# Editing a minibinder against a probable chorismate pyruvate-lyase

Our target is a probable chorismate pyruvate-lyase from unclassified Gammaproteobacteria.

Target sequence: MLPSAPMRDWLEDSGSLTRRLQAACGQGFGVQLLEQRRHRPLPSEAARLALHPGRLALVREVRLNCGDQTWVFARSLIPLTSLRGAARRLTRLGNRPLGALLFADPSAERGLMEFARLQPGQSLYEKAVAGLAQRPERLWGRRTLFRFAGKPLLVNEVFLSELEIRQGRLIP

Starting binder sequence: MSELEKLKEEIARKILEQARAIFGEVDEENVRKQLAQYKVDPGAPIAYFPLTVILGSGKVVEVMAKYNAEKKEVLLYSSWD

Modelled complex:
Amino acid sequence: MLPSAPMRDWLEDSGSLTRRLQAACGQGFGVQLLEQRRHRPLPSEAARLALHPGRLALVREVRLNCGDQTWVFARSLIPLTSLRGAARRLTRLGNRPLGALLFADPSAERGLMEFARLQPGQSLYEKAVAGLAQRPERLWGRRTLFRFAGKPLLVNEVFLSELEIRQGRLIP
Amino acid sequence: MSELEKLKEEIARKILEQARAIFGEVDEENVRKQLAQYKVDPGAPIAYFPLTVILGSGKVVEVMAKYNAEKKEVLLYSSWD
């Protein structure tokens, strides 16, 4: 049921994930934009954003890589009503890390964090491993509700097993 | 109410707050009934409570509740869709 102690440390860290990944990876760190489009959130995502089912959001999916290894899959949802004023910048990030922008900007407030085990067959799991060689029996994810200039947005982060292994064999 | 009973009540309230934020409507009595059966060490800095949560739909979800005594906070580990 519980993740390993090293994984819990990563999951529960309220600091900048992007900065921490850069520090752990060194020069090989990169952000790979997979998709950014208007799409319907998953049911649990819509619920956390208090969106009526069927409403679209700007969905942004990226891989946070160390070299050729994917360490984190991130899926962000920005309700279209949240894309106003200063928040319109979020549509133009390209390969720049969203987490770094949110963490550095005083208009961004981190809210509730929640954690989950993910396994094959679940939508978020399948999105996280799509096109990757490994398909672990389980992954761990976190979901953070942010407010940017008073408007909600949601960030899902799925931690791939390569990050846990890289933590130096704390997992037997 | 004893200090131990006050601690269990605090933990139950925080578990329910988090569970409602994540899942919406949940069966409060079910959560309190399960927590009442756990032995709680008031000196422990961290405590873990495996629970089942019954949602308003009737669906049953397994969670692990982590209580941090210093921060007076609960984190839930569960599963999503």

Every structure and binding outcome we discuss comes from computation, and none has been measured.

## Step 1: I22M, E62D, Y77F, S78K

In the predictions, combining I22M, E62D, Y77F and S78K appears to compromise binding relative to the reference, our best design so far, which for now is the starting binder.

Consider binder Y77, on the third strand. Its ring rests against target L2, P3, F115 and W140, and it hydrogen-bonds to target E12. Phenylalanine lacks the hydroxyl for that bond. That may be the cost, but with four edits and no reliable structure for the variant, we cannot assign blame.

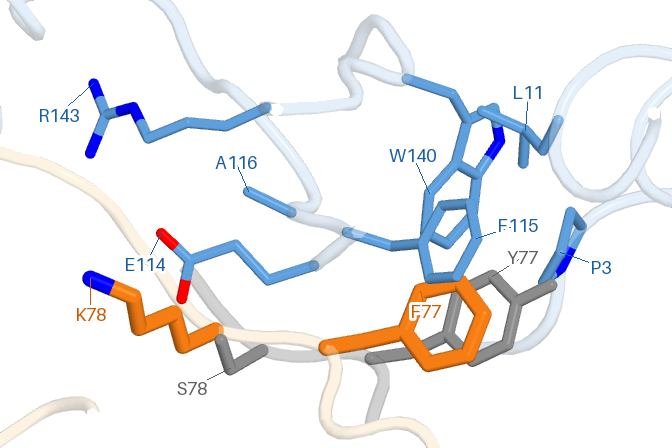
Binder edits Y77F and S78K near target P3, E114, F115 and W140, with old side chains gray, new ones orange and target residues blue. Here and below, any dashes link polar atoms that lie close in one sampled model; the discussion ignores those that don't recur across predictions.

## Step 2: I22T, M64Q

The model says I22T with M64Q leaves binding about the same, so we keep the reference.

Binder I22, on the first helix, touches target E114, while binder M64, on the second strand, meets target M1 and L2. Both become polar, which suggests that neither hydrophobic side chain is essential, although the variant's placement is uncertain.

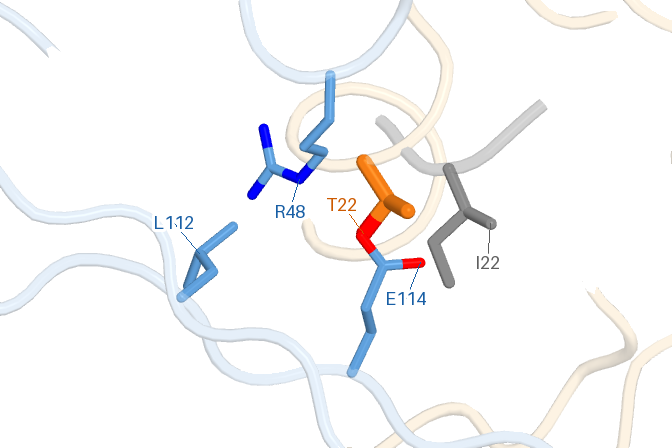
Binder edit I22T beside target R48, L112 and E114.

## Step 3: Y48M, E62R, Y77I, W80M

With Y48M, E62R, Y77I and W80M, the binder is predicted to hold the target less firmly.

Three aromatic side chains go at once. Binder W80, in the terminal loop, lies against target E114 through A116, L118, L124 and G141 through R143, and hydrogen-bonds to E114. Methionine offers neither that broad surface nor the ring's donor. This is a plausible loss, but the edits are inseparable and the new contacts unknown.

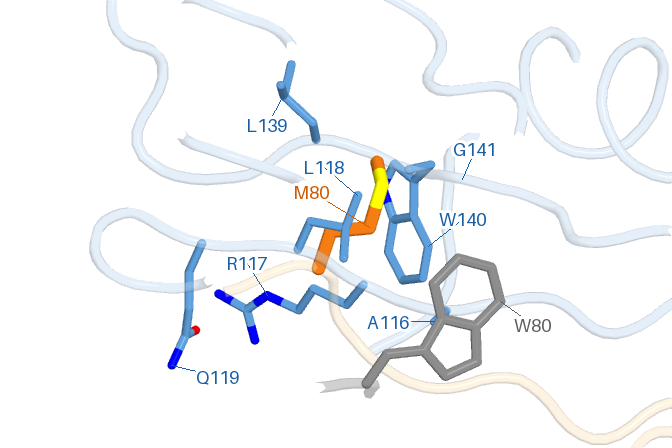
Binder edit W80M, overlaid on the reference pose, near target A116, L118 and G141.

## Step 4: A21Y, I22L, E62K, Y77W

For the binder carrying A21Y, I22L, E62K and Y77W, predicted association is disfavored relative to the reference.

Binder A21 sits against target L112, and binder Y77 is already closely surrounded. Larger rings could crowd either site, though we have no dependable structure to check.

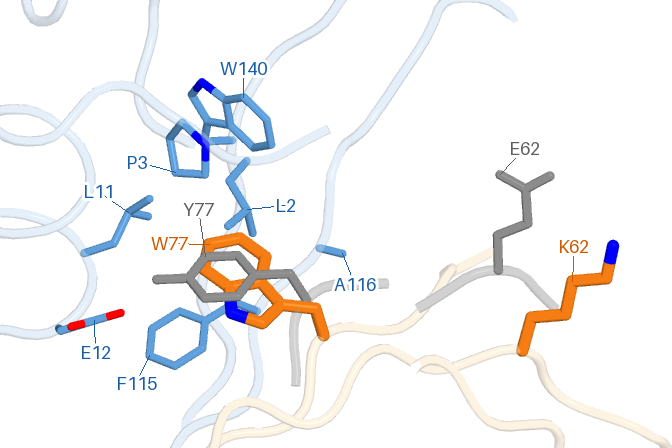
Binder edits Y77W and E62K with target L2, E12, F115 and W140.

## Step 5: Y48L, L75M, L76F, S79Q

In the presence of Y48L, L75M, L76F and S79Q, modelled binding appears essentially unaffected.

The main contacts survive. Binder L48 still meets target L2, binder M75 still meets target E12 and F115, and binder F76 keeps the backbone hydrogen bond to target F115. Hydrophobic replacements seem adequate here, but we carry none forward.

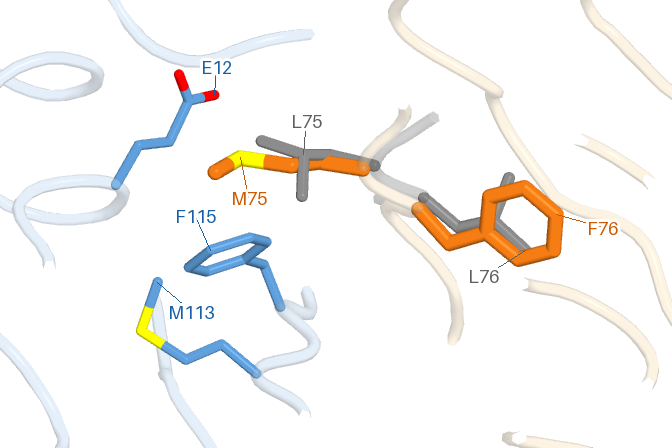
Binder edits L75M and L76F beside target E12, M113 and F115.

## Step 6: L75M

By the calculation, L75M alone appears to be roughly neutral, and the reference stays.

Methionine could plausibly cover target E12 and F115 as leucine does. It did so in step 5, although this variant cannot be placed with confidence.

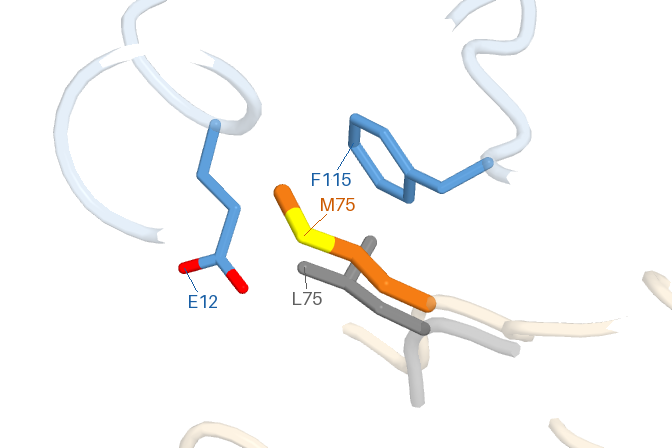
Binder edit L75M next to target E12 and F115.

## Step 7: Y77L

The model says Y77L weakens the interface with the target.

Now we have binder position 77 in isolation. No trustworthy pose emerges, but leucine has neither a flat ring for the pocket around target F115 and W140 nor a hydroxyl for target E12. Hydrophobicity alone seems insufficient.

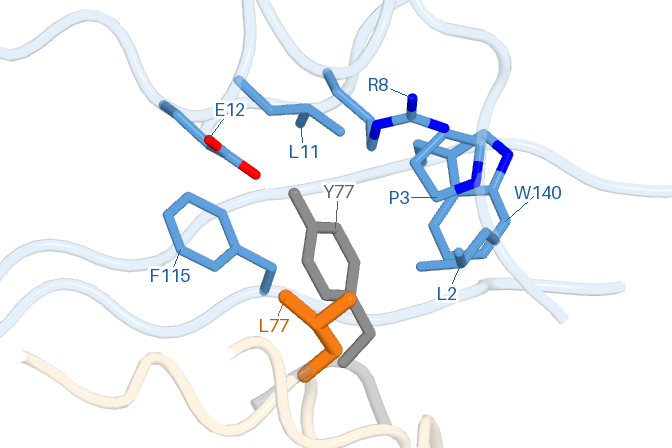
Binder edit Y77L, overlaid on the reference pose, among target L2, E12, F115 and W140.

## Step 8: I22V, Y77T

With I22V and Y77T, the binder is expected to hold the target less firmly.

Threonine has a hydroxyl, but is probably too short to fill the pocket or reach target E12. Valine also trims the side chain facing target E114, and without a settled structure we cannot separate the effects.

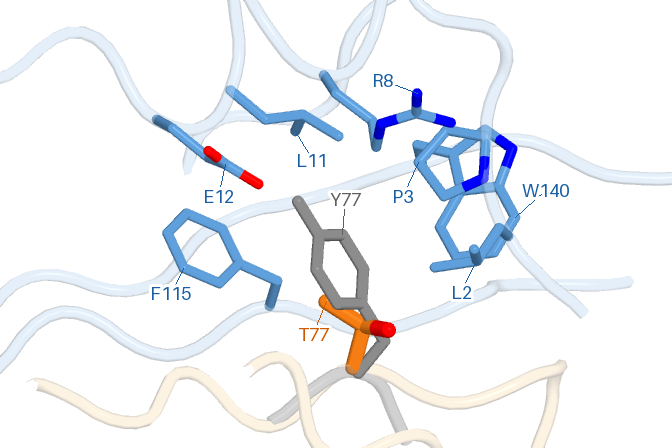
Binder edit Y77T, overlaid on the reference pose, near target P3, E12, F115 and W140.

## Step 9: I22Y, L75R, L76K, S78A

For the binder carrying I22Y, L75R, L76K and S78A, computed association is less favorable than for the reference.

Binder L76 and S78 both pair with the backbone of target F115. Two positive charges replacing leucines along this stretch may disturb the packing around those bonds. That remains a guess, since the variant's position is unresolved.

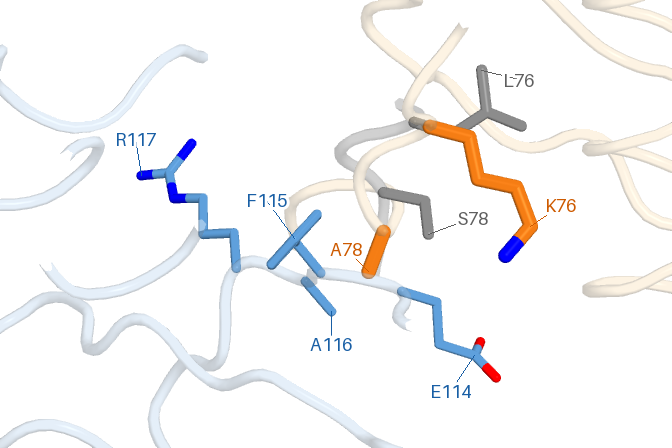
Binder edits S78A and L76K, overlaid on the reference pose, along target E114 through R117.

## Step 10: L76M

In the presence of L76M, predicted binding appears enhanced, and this becomes our reference.

Binder M76 keeps leucine's backbone bond to target F115, and neighboring binder Y77 gains packing against target E12. The flexible methionine may let the strand settle differently, but its own contacts do not explain the gain.

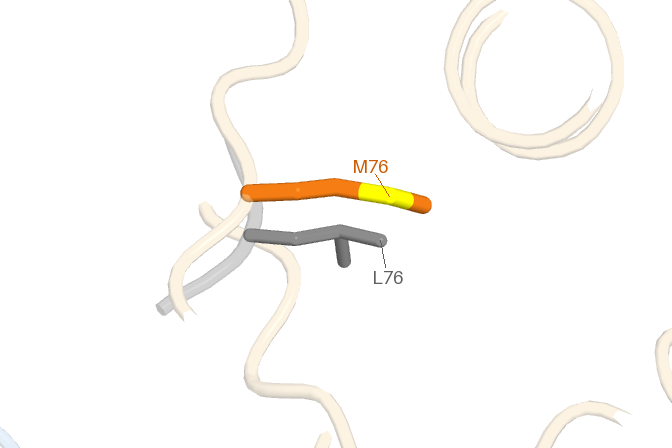
Binder edit L76M, with no target residue near enough to be drawn.

## Step 11: Q18G, A19L, F23Y, L55K

In the predictions, adding Q18G, A19L, F23Y and L55K appears to boost binding, so all four join the reference.

Binder position 18 only grazes the target, and the others make no lasting contact. Elsewhere, binder M76 now meets target L112 and binder S78 hydrogen-bonds to target E114. In exchange, binder A21 leaves target L112, binder Y77 loses its packing against target E12, and binder S78 loses its backbone bond to target R117. The benefit looks indirect, and no single edit can claim it.

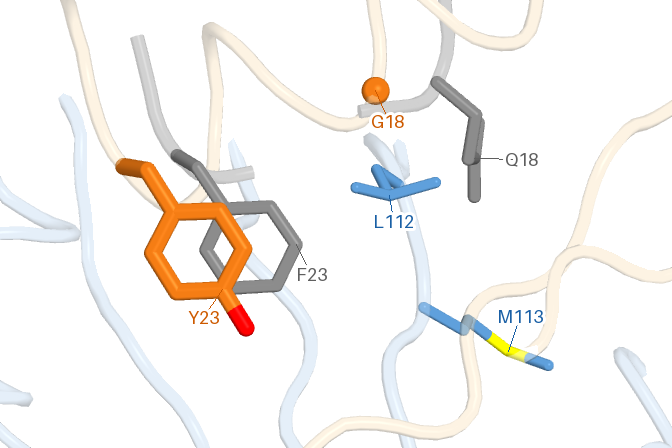
Binder edits Q18G and F23Y with target L112 and M113.

## Step 12: I22P, K66P, K71Y, L75P

The model says I22P, K66P, K71Y and L75P together greatly weaken the interface.

Proline restricts the backbone and lacks an amide hydrogen, and here it enters a helix and two strands. The replaced residues touched target L112, E114, E12 and F115. Damage to the binder's fold is a reasonable inference, though no reliable complex shows it.

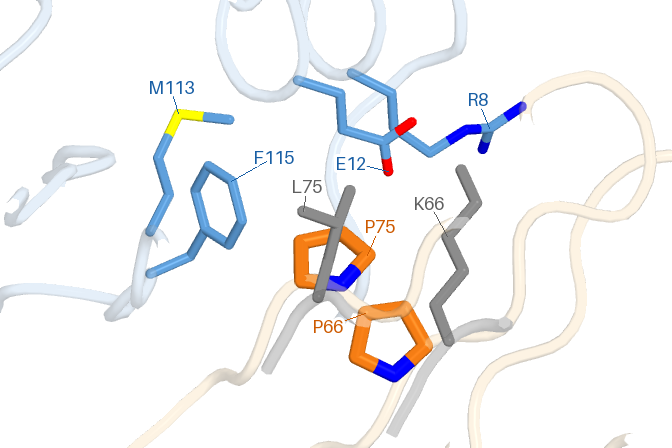
Binder edits L75P and K66P near target R8, E12, M113 and F115.

## Step 13: T52K, K66A

With T52K and K66A, the binder is predicted to hold the target far more firmly, and both enter the reference.

Notice that we give up a salt bridge. Binder K66 paired with target E12, but also sat near the positive target R8. Neither A66 nor K52 makes steady target contact. Instead, binder Y48 gains a hydrogen bond to target E12, binder E73 a salt bridge to target R110, and binder M76 a backbone bond to target M113. Removing K66 may relieve repulsion and free E12 for the tyrosine, although T52K could also contribute.

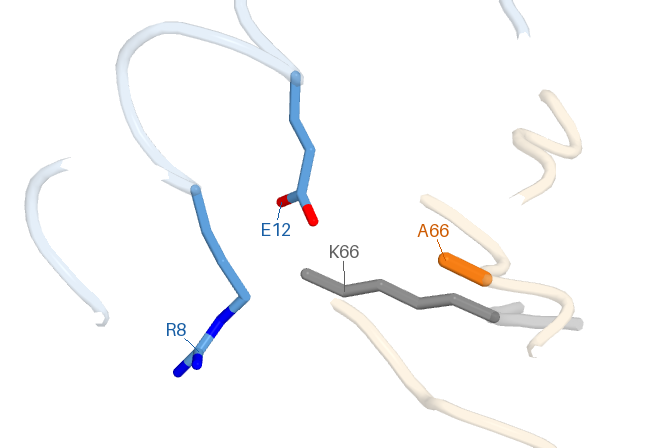
Binder edit K66A beside target R8 and E12.

## Step 14: A21R, E73Q, S78V, D81N

For the binder carrying A21R, E73Q, S78V and D81N, modelled association is disfavored relative to the reference.

Binder R21 reaches target L112 but approaches the like-charged target R147. Binder Q73 trades the salt bridge with target R110 for packing and hydrogen bonds, the latter to target S14 and G111. Binder V78 loses the hydrogen bond to target E114, and binder N81 only brushes target S44, where aspartate was hydrogen-bonded. Any of these could contribute.

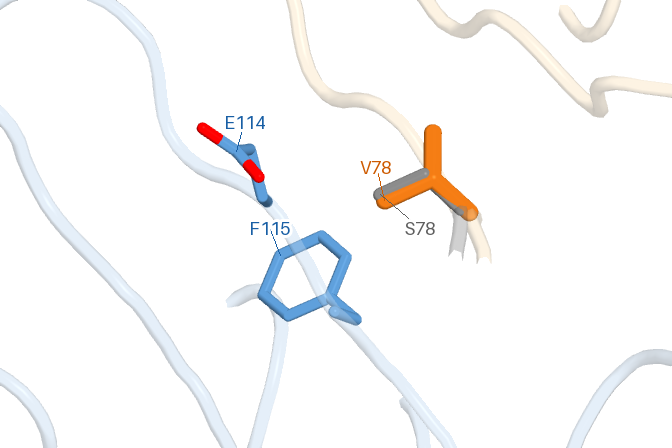
Binder edit S78V next to target E114 and F115.

## Step 15: G18T, Y48R, E73D, Y77F

In the presence of G18T, Y48R, E73D and Y77F, computed binding appears sharply diminished.

Binder R48 loses the tyrosine's hydrogen bonds to target R8 and E12. Binder F77 keeps its hydrophobic neighbors but also lets go of E12. Binder D73 switches its salt bridge from target R110 to R8, landing near the negative E12. Binder T18 gains packing against target L112, but the unraveling around E12 probably outweighs that.

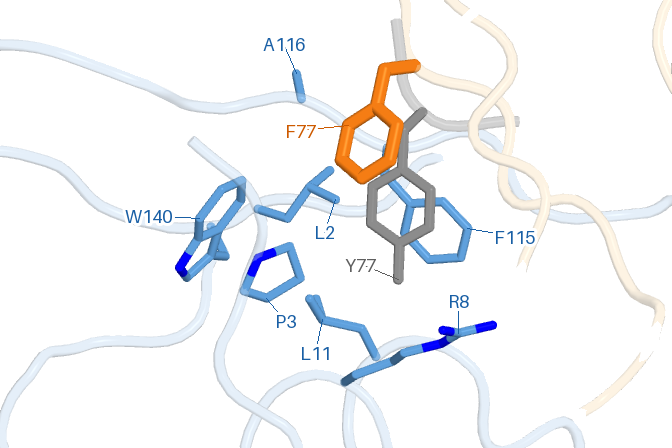
Binder edit Y77F among target L2, P3, F115 and W140.

## Step 16: S78D

By the calculation, S78D appears to compromise binding, so the reference stands.

The backbone bond to target F115 survives, but binder positions 78 and 80 both lose their hydrogen bonds to target E114. Aspartate, like valine in step 14, lacks serine's hydroxyl donor, and its charge probably suits a neighboring glutamate poorly.

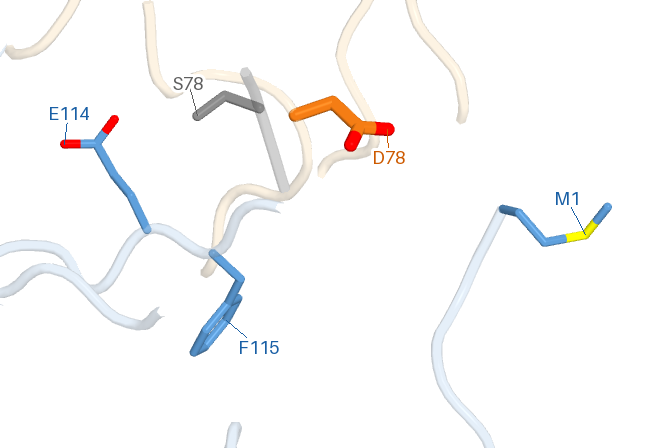
Binder edit S78D near target M1, E114 and F115.

## What this target wants

Our best design carries Q18G, A19L, F23Y, T52K, L55K, K66A and L76M. It is predicted to bind far better than the start, with a confidently modelled interface.

Final binder sequence: MSELEKLKEEIARKILEGLRAIYGEVDEENVRKQLAQYKVDPGAPIAYFPLKVIKGSGKVVEVMAAYNAEKKEVLMYSSWD

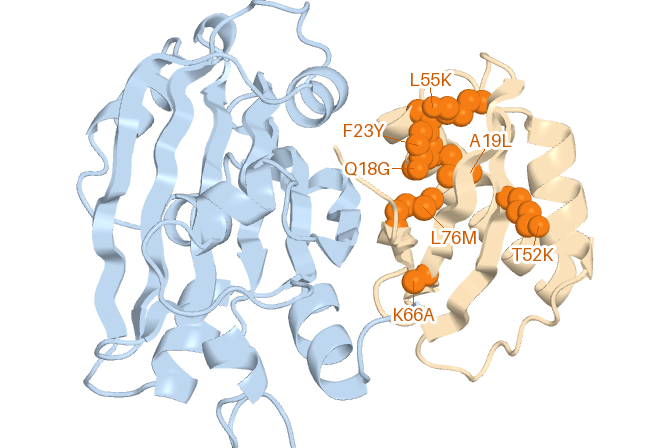
The final complex, with the target pale blue, the binder pale orange and side chains that differ from the start as orange spheres.

The predictions favor a binder strand paired with the backbone of target M113 and F115, with methionine over leucine at binder position 76 and a hydrophobic residue at 75. They favor tyrosines at binder positions 48 and 77, whose rings cover target L2 while their hydroxyls reach target E12. Beside target E114, they favor the donors of binder S78 and W80, with tryptophan also supplying broad packing. Acidic binder E73 and D81 suit target R110 and S44, and alanine at binder position 66 fares well alongside K52.

The predictions disfavor replacing binder Y77 or S78, where single edits give us the clearest evidence. From combined edits, they also caution against removing W80, putting positive charges at binder positions 75 and 76, and placing prolines in the helix and strands that support the interface.